The binder covers a patch of ketosteroid isomerase made up of a helix bearing charged and nonpolar side chains, with neighbouring loops and strands. It is a 92-residue minibinder that presents a sheet and a loop to this surface.

Target sequence: MERWIRDYFDACNSGNEARIAAYFEPDGVHYFPPGMYEGPFVGADVIARRWRAAVETLGSFWTVDHVICEPETRRAVIEWTHFKRHSNVMLRGDEWYIFSERGLIQEIRAYYASPQDGSLSALELGGFDYASRGYPLTAPEDA

Starting binder: LRVETKDVDVFRDKDVRTTIIVAFKVKATLDNGKIEDGYLDVIIAKDKNGNATISALLKTDKGTKIEFNLEELKKIAGLDPNILKLVEKLAQ

Predicted structure:
């Protein structure tokens, strides 16, 4: 379960639409906070197409920072970092994973750190020492 | 260069600023006559004053990569005129 999520993020970082889509049930859904993307991404093909576009146009790169899995209920929760390399923006957050009986992603529910200052280029927790905790601070250089 | 569009997906990415991505699945006929499938991504970046910067990126499955400003985008042969109307509407 944890390795599957890490491999899914590697597929996202590749920008390869077919690789990304293969991690989802065909009707899989990715939810976001209101106002982020004008609504959920519905369907494996939509999710994959949009992550491909994010990599190519925003320079998106994601890390899986921590993972907690509950196999009995086919659920996981992660902490992630999303670097948008073309605008030098960084976001942090959590998301829930719900897996189907086939072991594919059926649902993702994303929750973002929400600073009160919308001018910040890093949307992360206030007063949390990411560096000392071993979190990534920068993305790899653009390929 | 000639670009035939097949399908379109529009999504808005909002964090500290708004970026609208209009992703077209395309068939591109290159100057050497080769035909390659890929994406033409039109990128509309809005600043805090509502001013939009428009650029585009053609990237094909064979690895061809060409960047366009708005004036170059307007000159692409075979491009559906309704694409430019859509981009203009989204930039407002």

All structures and effects on binding here are computed, not measured in a laboratory. Each variant is made from the best design so far, the incumbent, and compared with it. Mutations are always in the binder, and the residues they touch belong to the target.

## Position 11

Q: The binder's Phe11, on the first strand, rests against the target's Tyr37, Arg50 and Ala53. Which way does binding move with methionine in place of Phe11?

A: Upward: predicted binding improves, and this variant becomes the incumbent. Met11 keeps Tyr37 and Arg50 and trades Ala53 for Ala54, while the binder's Val10 gains a backbone hydrogen bond to Arg50. A flexible side chain may let the strand settle better.

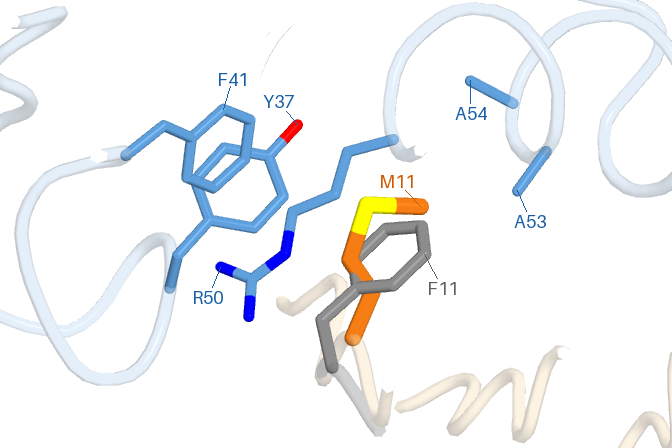
Methionine (orange) in place of Phe11 (gray), with the target's Tyr37, Phe41, Arg50, Ala53 and Ala54 (blue). These views use one predicted model apiece and draw its polar contacts as dashes; the text follows the consensus of the predictions, so the two can differ.

## Position 23

Q: Ala23, on the second strand, only grazes the target's Arg52. What is the verdict on aspartate in place of Ala23: tighter, looser or the same?

A: Tighter, by prediction, and the mutation is kept. Asp23 forms salt bridges with Arg49 and Arg52 and a backbone hydrogen bond to Arg49. Its negative charge probably suits this pair of arginines.

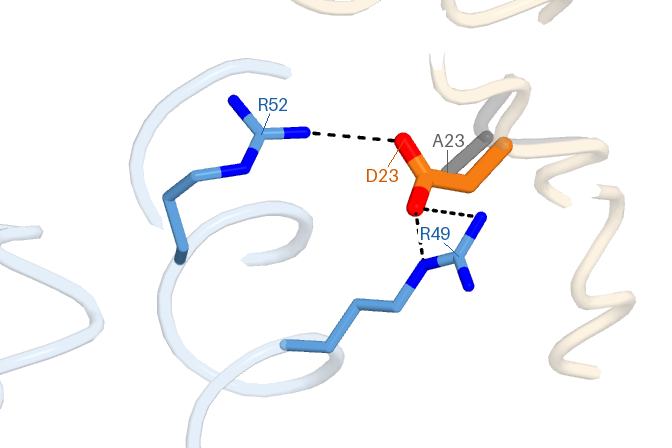
Aspartate in place of Ala23, with the target's Arg49 and Arg52.

## Position 59

Q: Lys59, on the fourth strand, lies against the target's Glu56 in a salt bridge. Is alanine in place of Lys59 harmful or helpful?

A: Neither, the model suggests, so the incumbent stays. Ala59 hardly reaches the target, but the binder's Lys65 now pairs with Glu56, which may compensate.

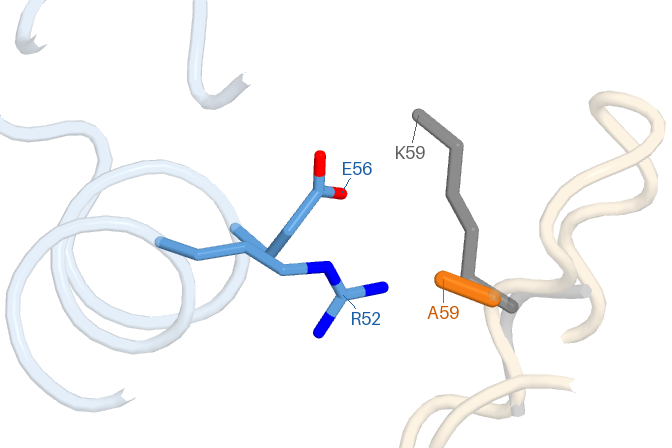
Alanine in place of Lys59, with the target's Arg52 and Glu56.

## Position 17

Q: Arg17, in the loop, has no lasting contact with the target. If I order glutamine in place of Arg17, should I expect better or worse binding?

A: Neither; predicted binding is about the same, and Arg17 stays. Gln17 merely brushes the target's Ser87, so both residues seem to contribute little here.

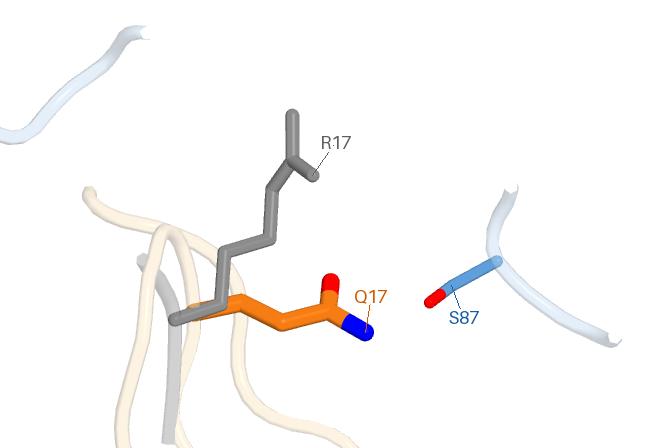
Glutamine in place of Arg17, with the target's Ser87.

## Position 14

Q: The loop's Lys14 leans on the target's Met36, and their backbones share a hydrogen bond. Would binding be better or worse with isoleucine in place of Lys14?

A: Worse, in the prediction. Ile14 touches Gly35 and loses both contacts with Met36. Branching near the backbone may disfavor the loop shape that the hydrogen bond needs.

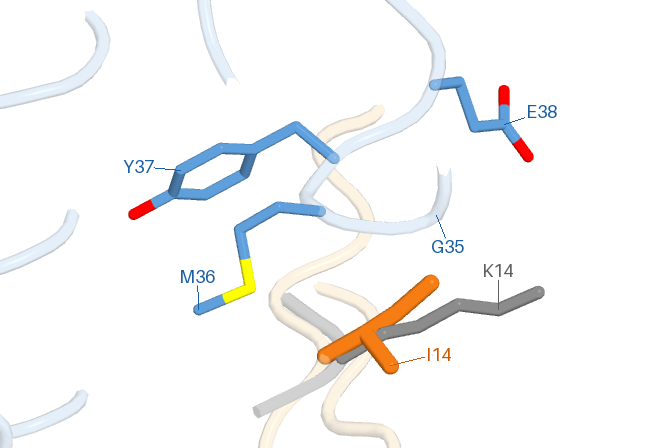
Isoleucine in place of Lys14, with the target's Gly35, Met36, Tyr37 and Glu38.

## Position 19

Q: Thr19, on the second strand, sits against the target's Leu58. May I ask whether methionine in place of Thr19 is bad news?

A: Yes, it is bad news for predicted binding. Met19 still touches Leu58, so the contacts do not explain the drop.

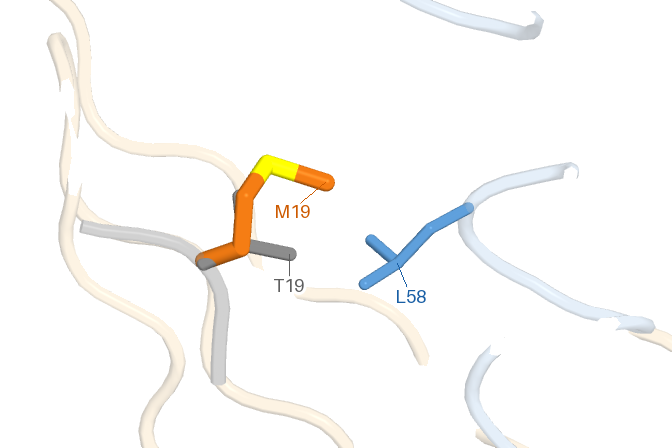
Methionine in place of Thr19, with the target's Leu58.

## Position 43

Q: Ile43, on the third strand, meets the target's Thr57. In which direction does tyrosine in place of Ile43 shift binding?

A: Downward: computed binding deteriorates. Tyr43 has the same partner, leaving the cause unclear, though its ring may fit less comfortably.

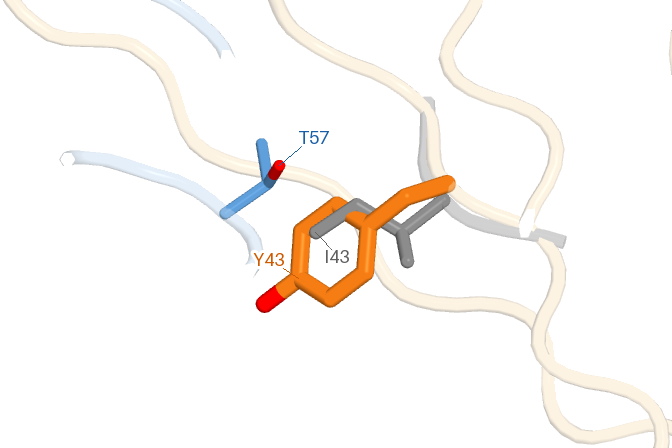
Tyrosine in place of Ile43, with the target's Thr57.

## Positions 13 and 24

Q: Asp13, on the first strand, hydrogen-bonds to the target's Tyr37, touches Leu58 and pairs with Lys84. Phe24, on the second, skims Arg49. Is binding tighter, looser or the same with tryptophan in place of Asp13 and aspartate in place of Phe24?

A: Far looser, by prediction, and the binder cannot be placed reliably. Putting a bulky ring where Asp13 makes polar contacts is a plausible cause, but neither mutation is tested alone.

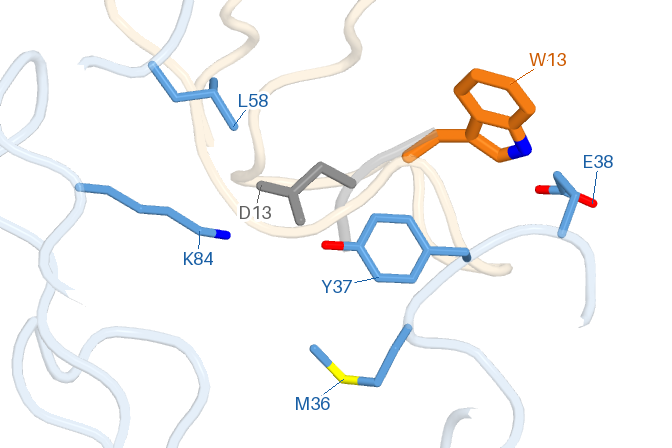
Tryptophan in place of Asp13, overlaid on the incumbent's pose, with the target's Tyr37, Leu58 and Lys84.

## Position 11 again

Q: In the incumbent, Met11 nestles against the target's Tyr37, Phe41 and Arg50. Is phenylalanine in place of Met11 harmful or helpful?

A: Harmful, according to the model. Phe11 touches Ala53 instead of Phe41, and the binder's Lys59 loses its packing against Glu56. Methionine again seems the more adaptable fit.

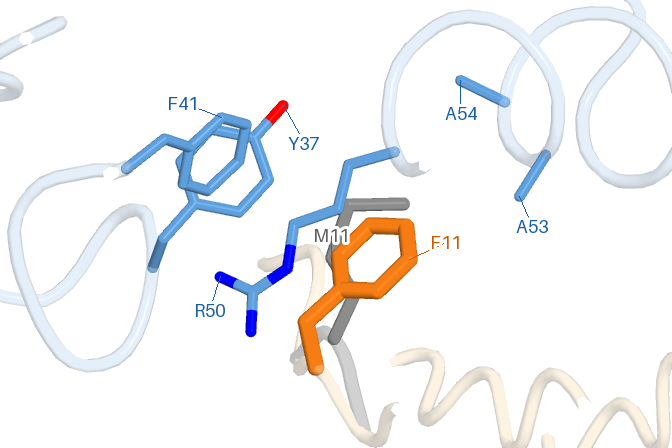
Phenylalanine in place of Met11, with the target's Tyr37, Phe41, Arg50 and Ala53.

## Position 21

Q: Ile21, on the second strand, presses against the target's Thr57 and Leu58. Before I order tyrosine in place of Ile21, does it bind better or worse than the incumbent?

A: Much worse; predicted binding drops sharply. Tyr21 keeps both partners, but the binder's Asp13 loses its hydrogen bond to Tyr37, and its Thr19 parts from Leu58. The larger ring probably displaces its neighbours.

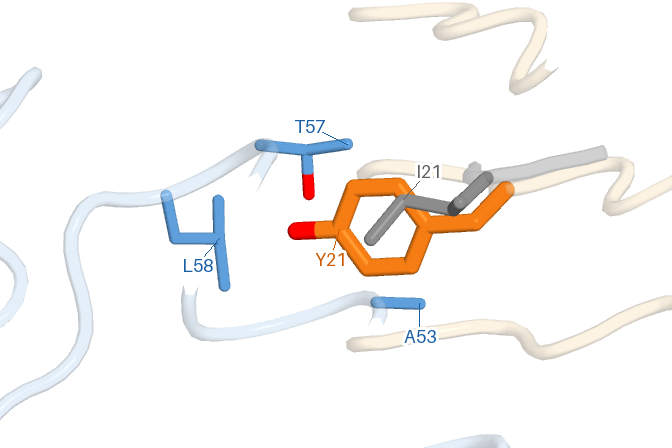
Tyrosine in place of Ile21, with the target's Ala53, Thr57 and Leu58.

## Position 10

Q: Val10, on the first strand, makes a backbone hydrogen bond to the target's Arg50. Would the binder do better or worse with asparagine in place of Val10?

A: Far worse, in the model, with no trustworthy arrangement from which to read contacts. Valine favors strands much more than asparagine does, so the mutation may unsettle the sheet.

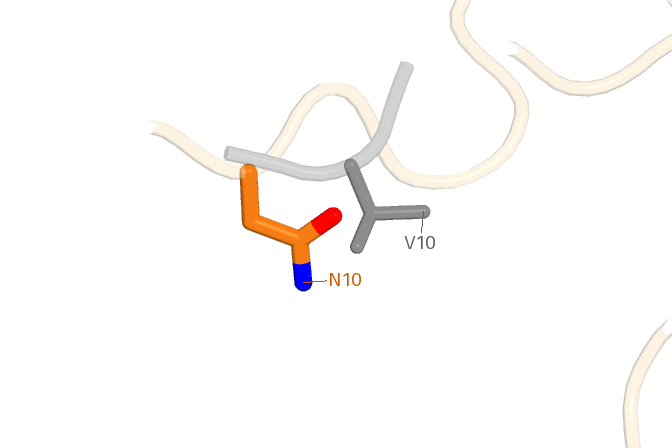
Asparagine in place of Val10, overlaid on the incumbent's pose, with no target residue near enough to draw.

## Positions 23 and 41

Q: Asp23 bridges the target's Arg49 and Arg52, while Asp41, on the third strand, pairs with Arg52 and touches Thr57. Is glutamate in place of Asp23, with serine in place of Asp41, bad news?

A: No, the prediction is neither good nor bad, and the incumbent stands. Glu23 keeps both salt bridges, while Ser41 loses Arg52 and scarcely reaches Thr57. One acid at position 23 may be enough for these arginines, although the two mutations could offset each other.

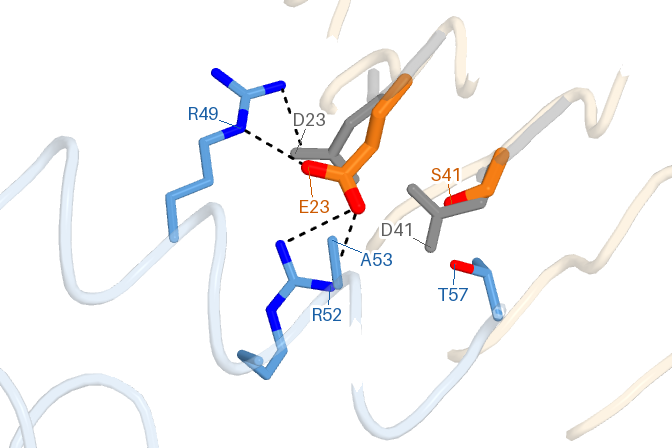
Glutamate in place of Asp23 and serine in place of Asp41, with the target's Arg49, Arg52 and Thr57.

## Position 9

Q: Asp9, on the first strand, touches the target's Arg49 and forms a salt bridge with Arg50. Which way does leucine in place of Asp9 move binding?

A: Downward: modelled binding weakens. Leu9 still touches Arg49 but cannot pair with Arg50, and the binder's Arg12 exchanges its salt bridge to Glu38 for a backbone hydrogen bond. The lost charge pairs are the likely cost.

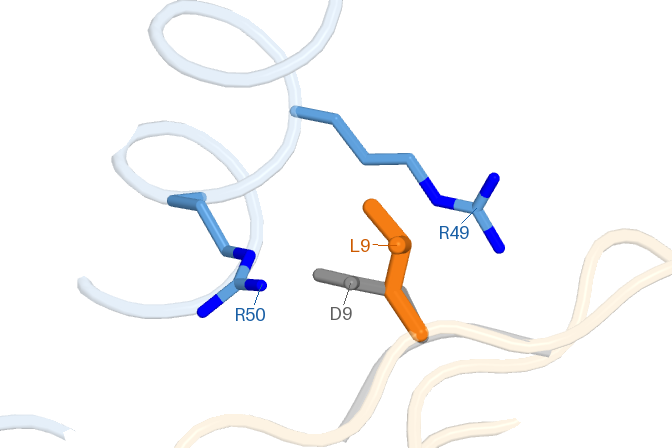
Leucine in place of Asp9, with the target's Arg49 and Arg50.

## Positions 24 and 57

Q: Phe24 grazes the target's Arg49, and Leu57, on the fourth strand, rests on Glu56. What is the verdict on glutamate in place of Phe24 with asparagine in place of Leu57?

A: Looser, as computed. Glu24 and the binder's Asp9 gain salt bridges to Arg49 while its Asp7 loses one, and Asn57 holds no steady contact. The binder's Asp13 also loses its hydrogen bond to Tyr37. Acids may be competing for one arginine, or lost packing may matter more.

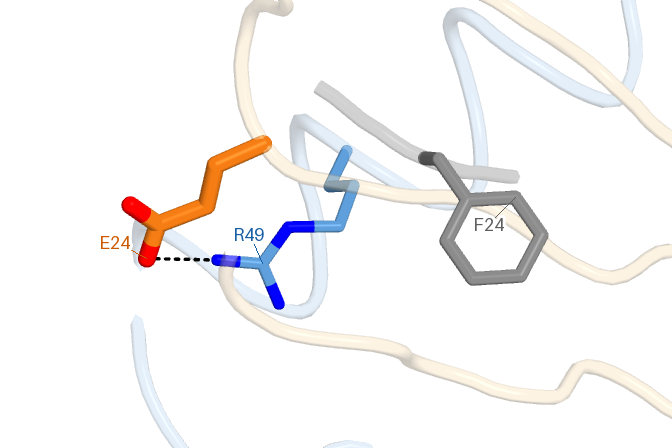
Glutamate in place of Phe24, with the incumbent overlaid on the variant's pose, beside the target's Arg49.

## Positions 16 and 25

Q: The loop's Val16 touches the target's Leu123, and Lys25, on the second strand, lies against the similarly charged Arg49. Is tyrosine in place of Val16, with arginine in place of Lys25, harmful or helpful?

A: Harmful, the prediction suggests. Tyr16 meets Val89 and Ser119 instead, while Arg25 gains a salt bridge to Glu17 but remains beside Arg49. The ring may suit the loop poorly, though either mutation could be responsible.

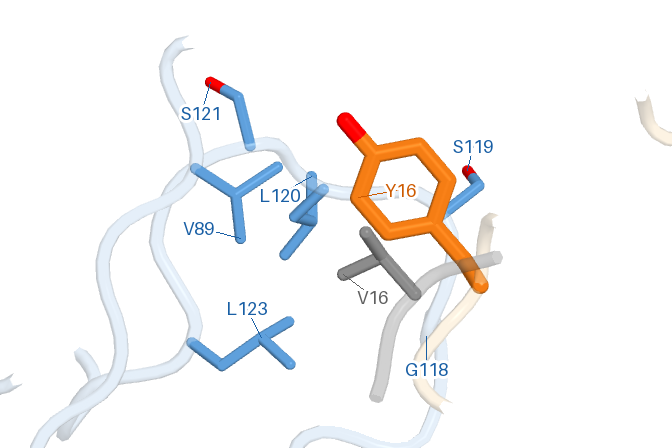
Tyrosine in place of Val16, with the target's Val89, Ser119 and Leu123.

## Positions 21 and 41

Q: Ile21 touches the target's Thr57 and Leu58, and Asp41 meets Thr57 and pairs with Arg52. Suppose I order leucine in place of Ile21 with tryptophan in place of Asp41: better or worse?

A: Much worse; expected binding falls steeply. Leu21 adds Ala53, and Trp41 spreads over Arg52, Ala53, Glu56 and Thr57 without the salt bridge. The Ser41 variant also lacks that bridge yet holds level, so crowding from either mutation seems a likelier cause.

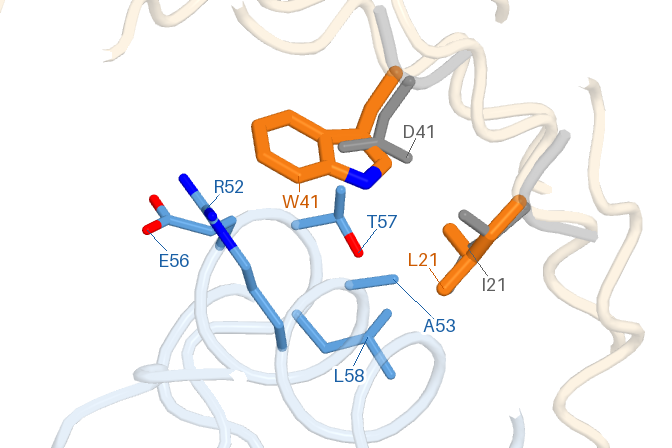
Leucine in place of Ile21 and tryptophan in place of Asp41, with the target's Arg52, Ala53, Glu56, Thr57 and Leu58.

## Position 12

Q: Arg12, on the first strand, lies along the target's Glu38 in a salt bridge. Would binding be better or worse with methionine in place of Arg12?

A: Neither; it is predicted to be similar, and the incumbent stays. Met12 only skims Met36, Tyr37 and Glu38, so this salt bridge appears dispensable.

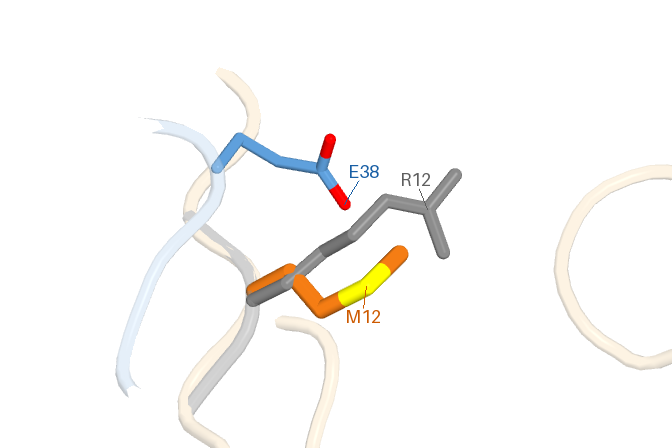
Methionine in place of Arg12, with the target's Glu38.

## Positions 12 and 15

Q: Arg12 pairs with the target's Glu38, and the loop's Asp15 with Lys84. Might isoleucine in place of Arg12, with threonine in place of Asp15, be bad news?

A: No, it is good news for predicted binding, and both mutations join the incumbent. Ile12 rests on Glu38. Thr15 hydrogen-bonds to Lys84 and tucks against Met36, Tyr37, Leu91 and Tyr112, while the binder's Val16 gains Leu91. Threonine plausibly suits this largely nonpolar pocket, but the credit cannot be divided between the mutations.

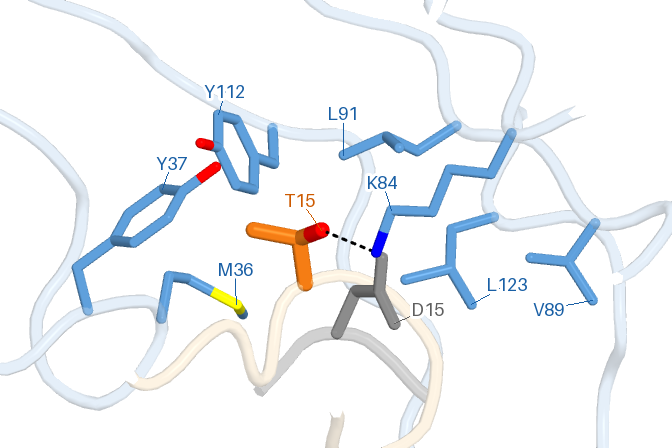
Threonine in place of Asp15, with the target's Met36, Tyr37, Lys84, Leu91 and Tyr112.

## Position 23 again

Q: Asp23 pairs with the target's Arg49 and Arg52 and makes a backbone hydrogen bond to Arg49. In which direction does glutamine in place of Asp23 take binding?

A: Steeply downward, in the prediction. Gln23 hydrogen-bonds to Arg49 but forms neither salt bridge. Since the glutamate variant holds level and alanine does worse than aspartate, negative charge seems to be what matters.

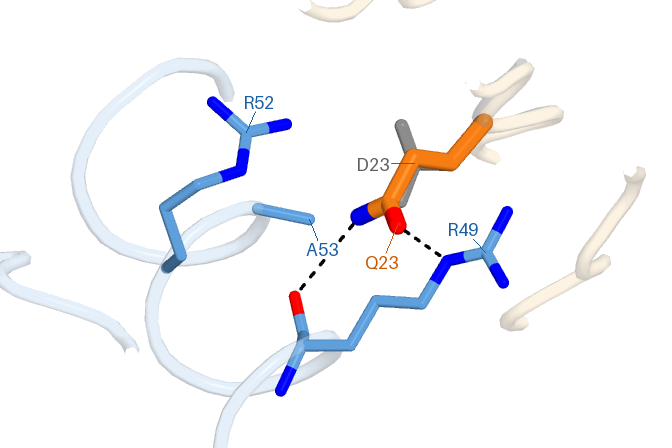
Glutamine in place of Asp23, with the target's Arg49, Arg52 and Ala53.

## What this target wants

The best design carries methionine in place of Phe11, isoleucine in place of Arg12, threonine in place of Asp15 and aspartate in place of Ala23. It is predicted to bind far better than the start, with a confidently modelled interface.

Final binder: LRVETKDVDVMIDKTVRTTIIVDFKVKATLDNGKIEDGYLDVIIAKDKNGNATISALLKTDKGTKIEFNLEELKKIAGLDPNILKLVEKLAQ

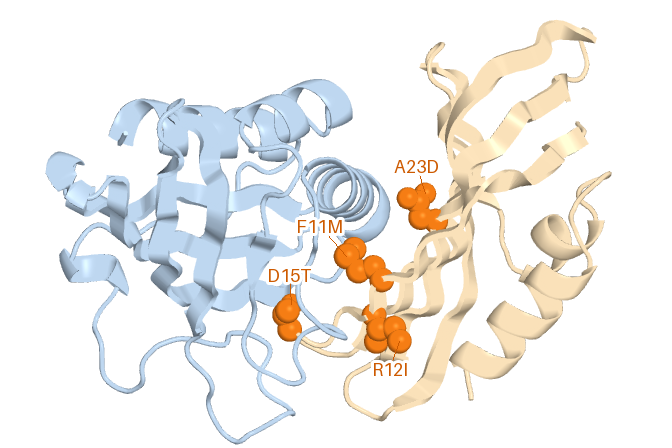
The final complex, with the target pale blue, the binder pale orange and side chains that differ from the start as orange spheres.

The predictions favor acids facing the target's helical arginines: above all at binder position 23, opposite Arg49 and Arg52, and also at position 9, opposite Arg50. They favor flexible methionine at 11, against the target's Tyr37 and Phe41, and threonine at 15, near its Leu91 and Tyr112, together with isoleucine at 12. Over the target's Thr57 and Leu58, they prefer the binder's compact, branched Thr19, Ile21 and Ile43 to the larger residues tried.

They also favor keeping the binder's Val10 and Lys14, which make backbone hydrogen bonds, and, less certainly, Asp13. The salt bridges from binder positions 12 and 59 appear optional. What they discourage is removing the charge at 9 or 23, putting a poor strand former at 10, and pressing large aromatic rings against the target's helix.